Engineer: The surface our minibinder covers lies on a Nudix hydrolase domain-containing protein, where strands, a short loop and neighboring helices present a mix of nonpolar and charged side chains.

The target sequence is MWNEVGFSGTKIALMCETALVAYLRDEKEGIPFPGLWDLPGGGREADENPVDCVIREVEEEFGLRLSAERISGLTRYVSQTPGGLDTYFCRADVSAEEIQQIRFGSEGQRWSLMPIEMFISHKRAIPHLQHRLKALLAVS

The starting binder, 66 residues long, is METGKMMIKILKLLLKVGRNEEPFLFVRKSFKDPKVRAKMTEEQLAEVKKLIDEVRKKYFPGLPPD

Folding the sequences together gives this model.
């Protein structure tokens, strides 16, 4: 159960065997992490819970419709910034058929089915997502 | 998971799901590393080499063979 202050967003490792879905952020000035490899997910809307948030974002960004029972490993990351909101990180397994059905949206340059080890070691991937992915895999 | 089994699984997945250039090039580069190859059996080395060529022919015909 998240606290009443809420949360700012949810990110997800969409895993297919030993790979995951990643996308390359725009090079646009003024956005956070321009040109870095990111994972699906995004900011909270309305009063949605973290699972509903990430399900909505995955559908919007990749055209994949996931049910809540497929989401696992939901972990809260407390903000280190005074006044900042927590974020959530989680996992879902997706099939090769679902990967083939991805319809990538207009947010970002492109997507890739990236080997997990490639994402974790990638010099151009968002570092806190690399750490959270490693932490998630260590518990599993 | 053993390095060789992981590479075979990734390559078979890339062959199935479509053109994914950056992960393909990553796997090709990793396969050239002697430390990576030292962790693999002869059968795995042959299978990875075959799969790399299959993915290249199907999705990256402009790239030269290894």
């Amino acid at each position: 159960m998240w606290n009443e202050v809420g949360f700012s967003g949810t990110k997800i490792a969409l895993m297919c065997e030993t790979a995951l879905v990643a996308y390359l952020r725009d090079e646009k000035e003024g956005i956070p992490f321009p040109g870095l490899w990111d994972l699906p997910g995004g900011g909270r809307e309305a009063d949605e819970n973290p699972v509903d948030c990430v399900i909505r974002e995955v559908e919007e960004e990749f055209g994949l419709r996931l049910s809540a029972e497929r989401i696992s490993g939901l972990t809260r990351y407390v903000s280190q910034t005074p006044g900042g909101l927590d974020t959530y990180f989680c996992r879902a397994d997706v099939s090769a058929e679902e990967i083939q059905q991805i319809r990538f949206g207009s947010e970002g340059q492109r997507w890739s089915l990236m080997p997990i080890e490639m994402f974790i070691s990638h010099k151009r991937a968002i570092p806190h997502l690399q750490h959270r992915l490693k932490a998630l895999l260590a518990v599993s | 998971m053993e390095t060789g089994k992981m590479m075979i699984k990734i390559l078979k997945l890339l062959l199935k799901v479509g053109r994914n250039e950056e992960p393909f090039l990553f796997v090709r580069k990793s396969f050239k590393d002697p430390k990576v190859r030292a962790k693999m059996t002869e059968e795995q080395l042959a299978e990875v080499k075959k799969l790399i060529d299959e993915v290249r022919k199907k999705y990256f015909p402009g790239l030269p063979p290894d």

How are its mutants judged?

Analyst: Each is compared with the best design so far. All structures and outcomes here come from computation, and none from measurement.

Engineer: What does binder Leu13 to Glu do?

Analyst: It is predicted to bind far more weakly. Leu13, in the binder's first helix, rests against target Cys16 and Leu113. The mutant has no reliable placement, but burying a charge against those nonpolar residues is probably costly.

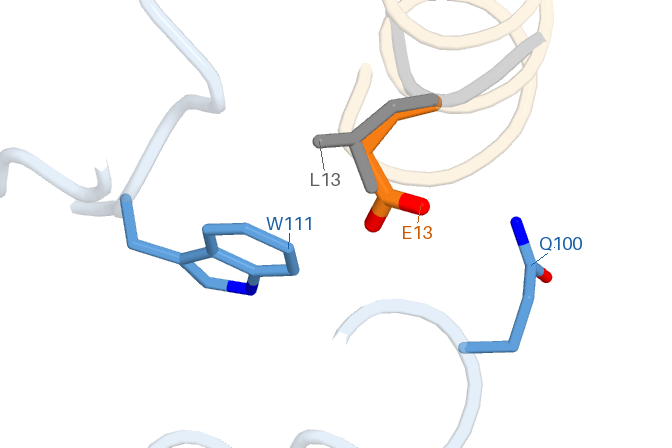
Leu13 to Glu near target Gln100 and Trp111, with the old binder overlaid on the new pose, the old side chain gray, the new orange and target residues blue. Here and below, any dashes link polar atoms that lie close in one sampled model; the description keeps to bonds found in a majority of the models.

Engineer: And Leu14 to Gln with Glu22 to Ser?

Analyst: That pair underperforms in silico. Binder Leu14, in the first helix, only grazes target Leu113. Glu22, in the second, touches target Trp37 and Met118, forms a salt bridge with Arg110 and hydrogen bonds to His122. Serine could not keep the salt bridge, but the pose is uncertain and either mutation may be responsible.

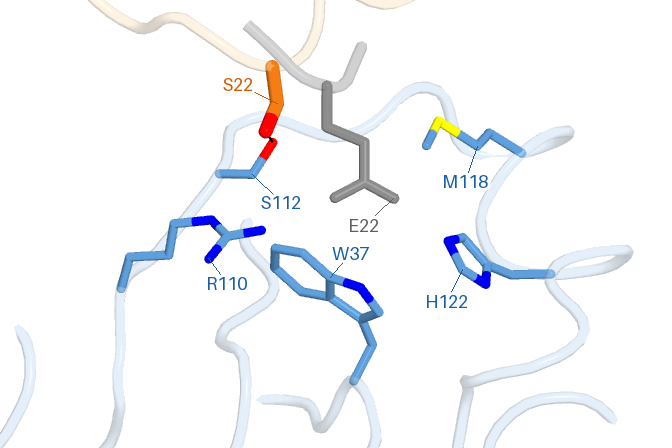
Glu22 to Ser, with target Trp37, Arg110, Met118 and His122.

Engineer: How about Pro23 to Glu?

Analyst: The calculation strongly disfavors it. Pro23, in the binder's second helix, lies against target Leu113 and Pro115. No dependable pose emerges, though a flexible, charged side chain seems a poor substitute for a compact nonpolar ring there.

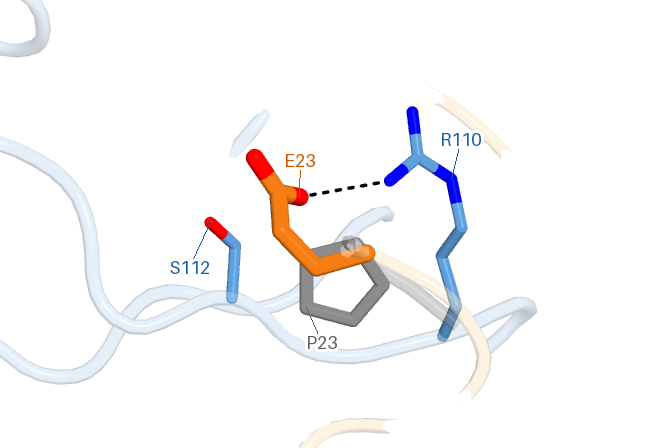
Pro23 to Glu near target Arg110 and Ser112, with the old binder overlaid on the new pose.

Engineer: What about Lys9 to His plus Asn20 to Leu?

Analyst: Predicted binding is weaker. Binder Lys9, in the first helix, brushes target Glu17 and Thr18, while Asn20, in the following loop, hydrogen bonds to the backbone of target Leu113. A leucine side chain cannot make that bond, but paired mutations and an uncertain pose leave the cause open.

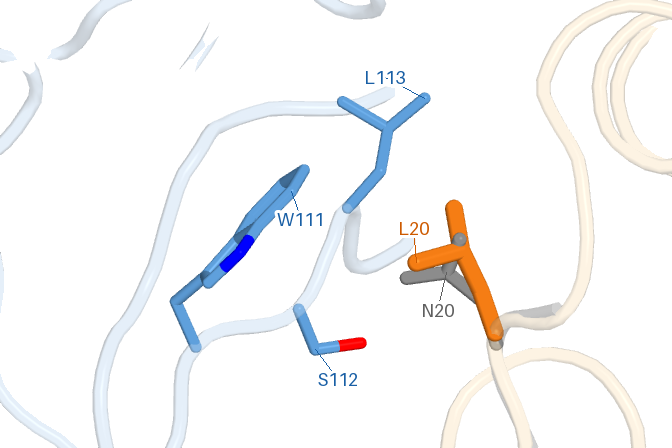
Asn20 to Leu, beside target Trp111, Ser112 and Leu113.

Engineer: How does Phe26 to Met fare?

Analyst: It underperforms in silico. Phe26, in the binder's second helix, leans on target Met118. The mutant cannot be placed with confidence, but methionine is also nonpolar, so the ring's broad, rigid face may be what matters.

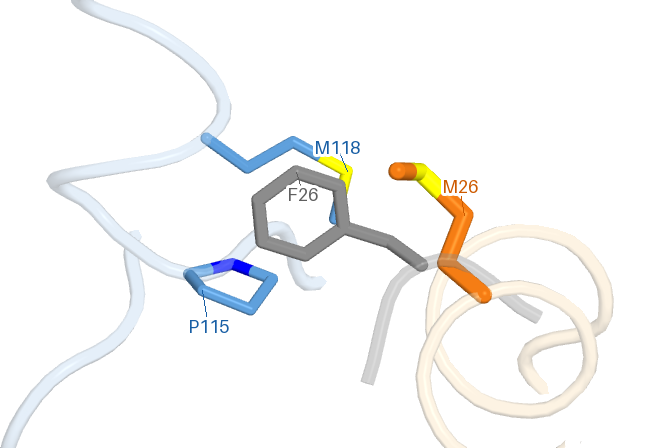
Phe26 to Met, with target Pro115 and Met118.

Engineer: And Leu13 to Met?

Analyst: This is predicted to destabilize the complex, though less than glutamate does. The new contacts are uncertain. Methionine keeps the nonpolar character, which suggests that leucine's shape also counts against target Cys16 and Leu113.

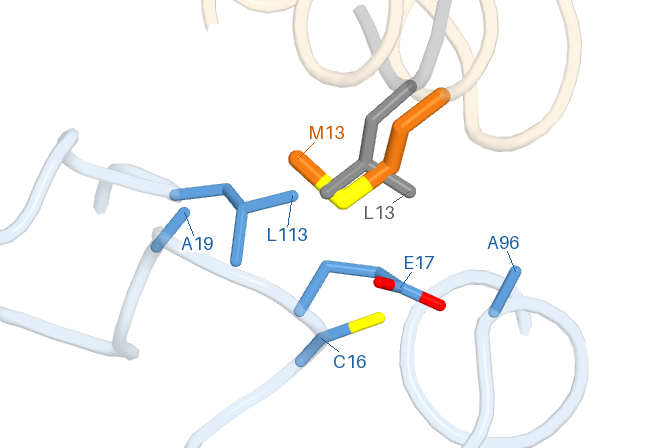
Leu13 to Met, among target Cys16, Ala19, Ala96 and Leu113.

Engineer: What comes of Pro23 to Val with Val27 to Leu?

Analyst: The mutant is disfavored by the calculation, and its pose is unresolved. Binder Val27, in the second helix, has no consistent target contact. Disturbing proline's fit against target Leu113 and Pro115 is thus a plausible cause, though neither mutation is isolated.

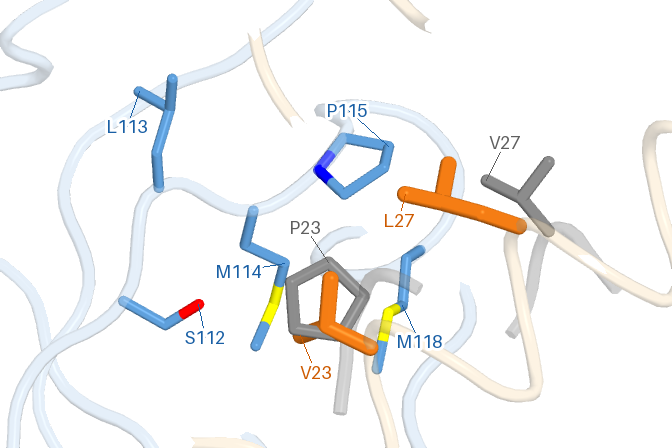
Pro23 to Val and Val27 to Leu, with target Leu113, Pro115 and Met118.

Engineer: Take Leu13 to Ala with Leu14 to Met.

Analyst: Much weaker binding is predicted, with no trustworthy pose. Alanine is probably too short to cover target Cys16 and Leu113 as binder Leu13 does. The change at Leu14, on the fringe of the interface, may contribute too.

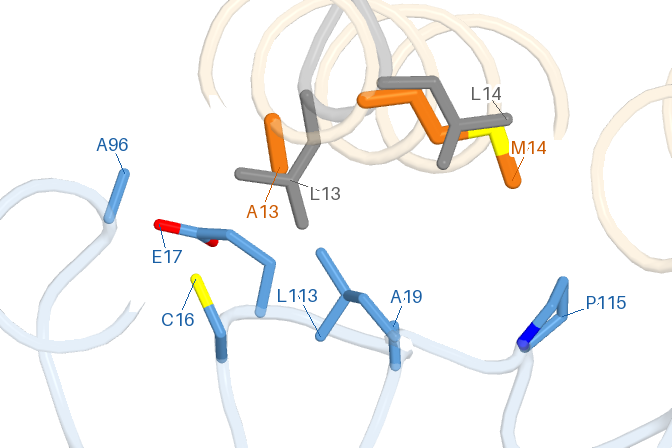
Leu13 to Ala and Leu14 to Met, with target Cys16, Leu113 and Pro115.

Engineer: What does Asn20 to Pro do?

Analyst: Predicted binding is about the same, so the start remains the best design so far. Proline gives up the hydrogen bond to target Leu113 and touches Ser112 instead. Binder Phe26 gains target Pro115, while binder Val17 and Glu22 lose some packing. That hydrogen bond appears replaceable.

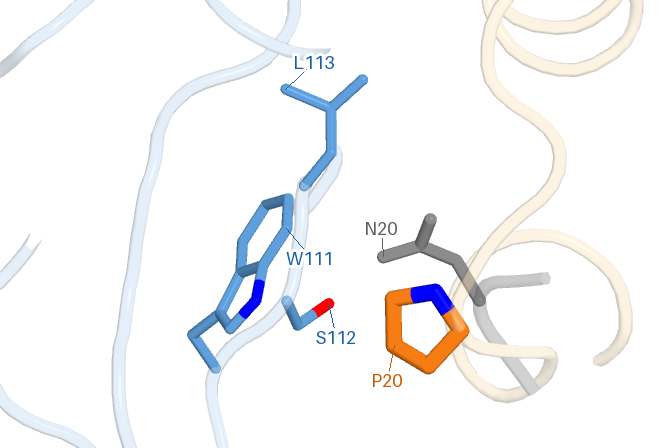
Asn20 to Pro, beside target Trp111, Ser112 and Leu113.

Engineer: And Met1 to Gln?

Analyst: The calculation shows no clear preference, and the mutation is not kept. Met1, at the binder's tip, touches target Thr18, whereas glutamine finds no lasting partner. That contact seems to add little.

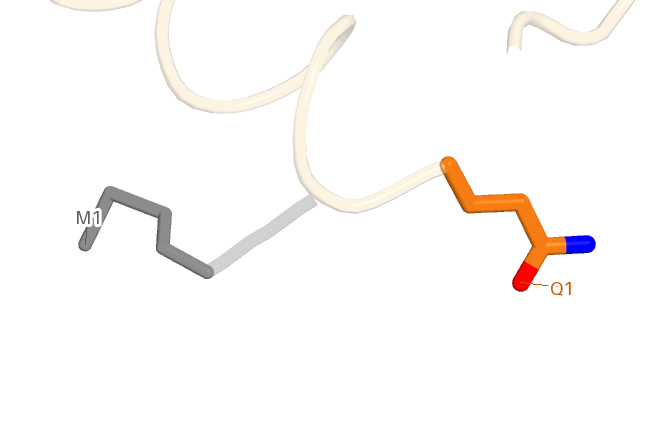
Met1 to Gln, with the old binder overlaid on the new pose and no target residue near enough to draw.

Engineer: What about Ile10 to Met, Leu13 to Ile and Val17 to Trp together?

Analyst: They underperform in silico. All sit in the binder's first helix, where Ile10 meets target Pro115, Leu13 meets target Cys16 and Leu113, and Val17 nestles among target Ala96, Ile99, Gln100 and Leu113. Tryptophan may be too bulky there, but the pose is unreliable and the effects cannot be separated.

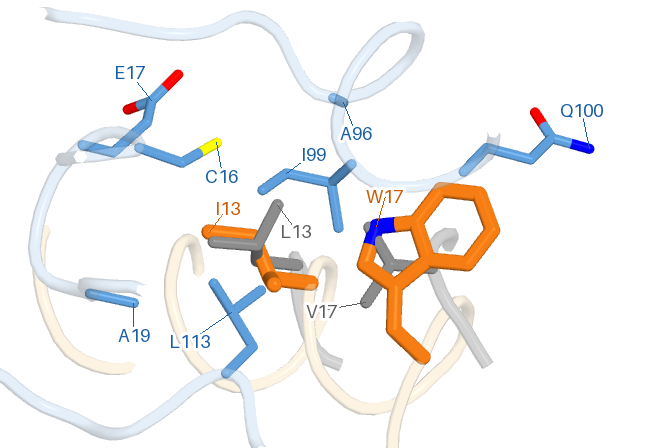
Val17 to Trp and Leu13 to Ile, with target Cys16, Ala96, Ile99, Gln100 and Leu113.

Engineer: And Val17 to Lys alone?

Analyst: It is predicted to destabilize the complex greatly. No clear pose results, but a long, charged side chain probably suits the largely nonpolar patch at target Ala96, Ile99 and Leu113 much less than valine does.

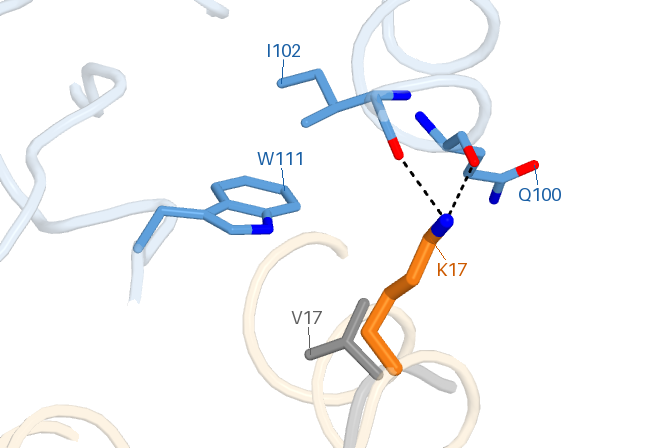
Val17 to Lys near target Gln100, Ile102 and Trp111, with the old binder overlaid on the new pose.

Engineer: How about Met6 to Glu with Phe26 to Trp?

Analyst: This mutant is predicted to bind far more tightly and becomes the best design so far. Where phenylalanine meets only target Met118, Trp26 spans Pro115, Glu117 and Met118. In the first helix, binder Glu6 replaces methionine's contact with target Glu117 with a nearby like charge, normally a penalty. The larger ring is therefore the likelier contributor, though it is not isolated. Binder Asn20 and Pro23 also gain target Ser112, while binder Glu22 loses target Met118 and His122.

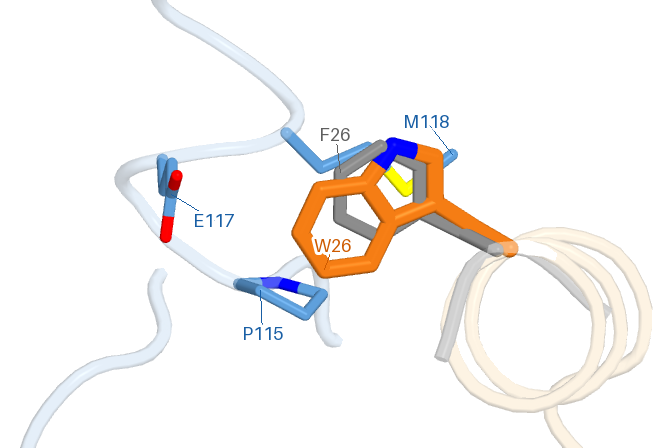
Phe26 to Trp, with target Pro115, Glu117 and Met118.

Engineer: On that design, what do Ile10 to Tyr, Asn20 to Phe and Ile52 to Leu do?

Analyst: The calculation favors them, and all three carry forward. Binder Tyr10 keeps target Pro115, adds Ala19 and hydrogen bonds to the Leu113 backbone. Binder Phe20 trades hydrogen bonds to target Ser112 and Leu113 for packing along Trp111, Ser112 and Leu113. Position 52, in the binder's fourth helix, has no regular contact either way. Elsewhere, binder Pro23 shifts from target Ser112 to Met118, and binder Lys16 and Val17 lose some packing. The rings may cover the strands more fully, but the credit belongs to the set.

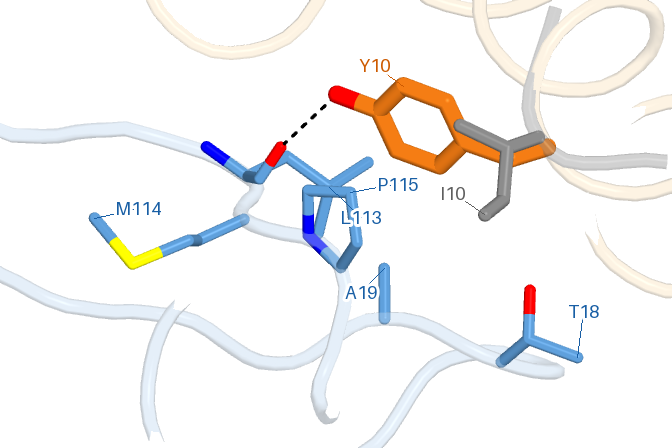
Ile10 to Tyr, with target Thr18, Ala19, Leu113 and Pro115.

Engineer: What happens with Glu2 to Ile?

Analyst: It outperforms in silico and is kept. Glu2, in the binder's opening loop, has no stable contact, whereas isoleucine lies against target Glu117. Removing a negative charge near that glutamate while adding packing plausibly helps. Binder Glu6 also gains a backbone hydrogen bond with target Thr18, and binder Pro23 moves from target Pro115 to Met114.

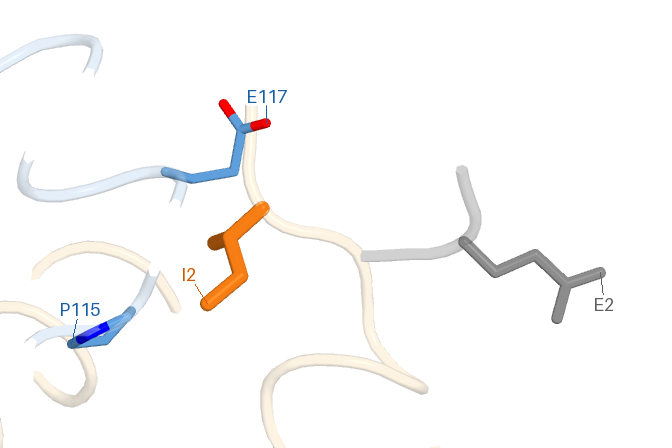
Glu2 to Ile near target Pro115 and Glu117, with the old binder overlaid on the new pose.

Engineer: And Pro23 to Ile?

Analyst: Predicted binding is far weaker. Proline sits against target Met114 and Met118, while isoleucine meets Leu113 and Pro115. Binder Tyr10 gains hydrogen bonding to target Thr18, but binder Glu6 loses its bond there, and binder Met1 and Ile2 lose contacts with target Glu117. The bulkier side chain seems to shift how the binder sits.

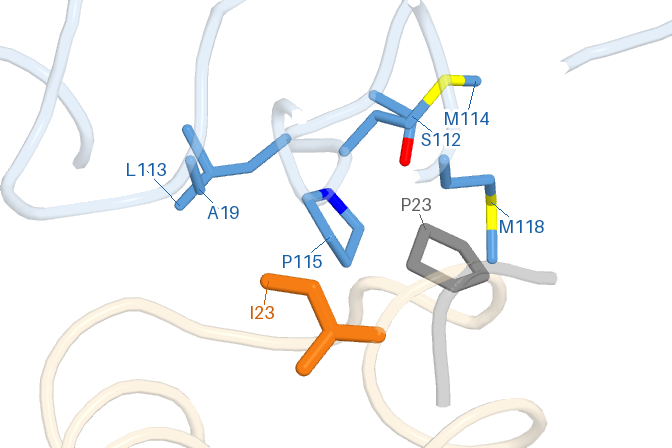
Pro23 to Ile, with target Leu113, Met114, Pro115 and Met118.

Engineer: How does Ile2 to Lys compare?

Analyst: It is disfavored by the calculation. Lysine still touches target Glu117 and adds a backbone hydrogen bond, but no salt bridge appears. Binder Met1 and Glu6 lose their backbone bonds to target Glu117 and Thr18, respectively. Nonpolar packing seems to serve this position better than either charge.

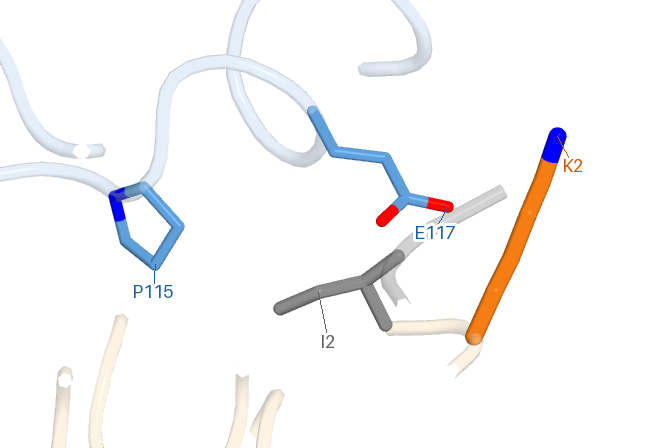
Ile2 to Lys, beside target Pro115 and Glu117.

Engineer: What about Tyr10 to Phe, Val17 to Tyr and Trp26 to Met?

Analyst: That mutant underperforms in silico by a wide margin. Binder Phe10 retains the packing but, lacking the hydroxyl, loses the bond to target Leu113. Binder Tyr17 hydrogen bonds to the backbone of target Ala96 but loses Ile99. Binder Met26 touches target Met118 and His122, giving up Pro115 and Glu117. Each loss could matter, and methionine at 26 is also disfavored alone in the starting design.

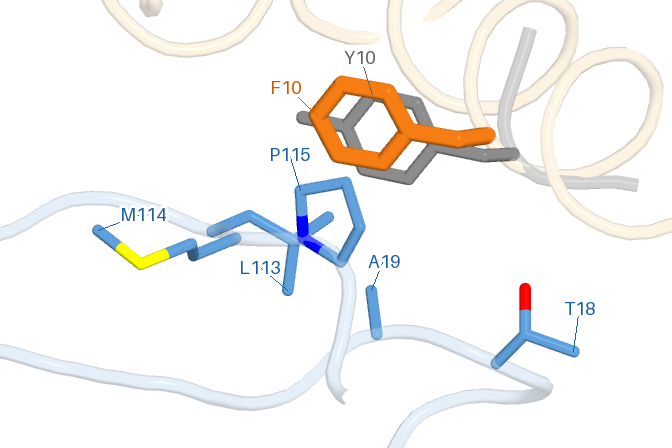
Tyr10 to Phe, with target Ala19, Leu113, Met114 and Pro115.

Engineer: Which design ranks highest overall?

Analyst: The one combining Glu2 to Ile, Met6 to Glu, Ile10 to Tyr, Asn20 to Phe, Phe26 to Trp and Ile52 to Leu. It is predicted to bind far more tightly than the start, with a confidently modelled interface.

Its sequence is MITGKEMIKYLKLLLKVGRFEEPFLWVRKSFKDPKVRAKMTEEQLAEVKKLLDEVRKKYFPGLPPD

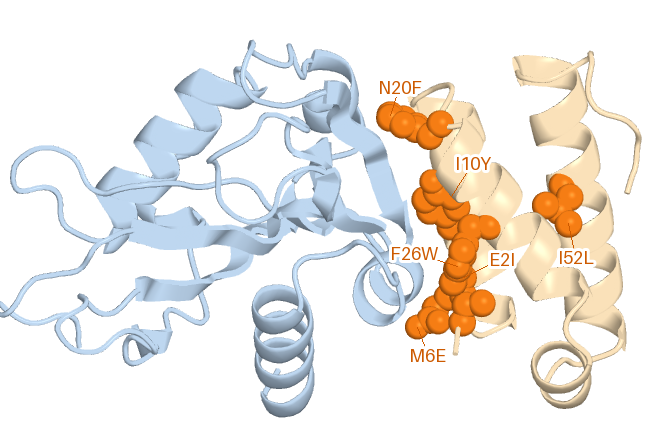
The whole final complex, with the target pale blue, the binder pale orange and side chains that differ from the start as orange spheres.

Engineer: So what does this target want from a binder?

Analyst: The predictions favor closely fitted nonpolar side chains at the center: binder Leu13 against target Cys16 and Leu113, Val17 against target Ala96 and Ile99, and Pro23 against target Met114 and Met118.

Around these they favor aromatics, though each arrives alongside other mutations: binder Trp26 over target Pro115, Glu117 and Met118, Tyr10 bonding to the target's Leu113 backbone, and Phe20 along target Trp111 through Leu113. At the edges, isoleucine is preferred at binder position 2 beside target Glu117, and binder Glu22 retains its salt bridge with target Arg110.

The predictions argue against glutamate at binder positions 13 and 23, lysine at 17, either of those at 2, and methionine at 26. Even nonpolar replacements for Leu13 or Pro23 are disfavored, so shape appears to matter as well as hydrophobicity.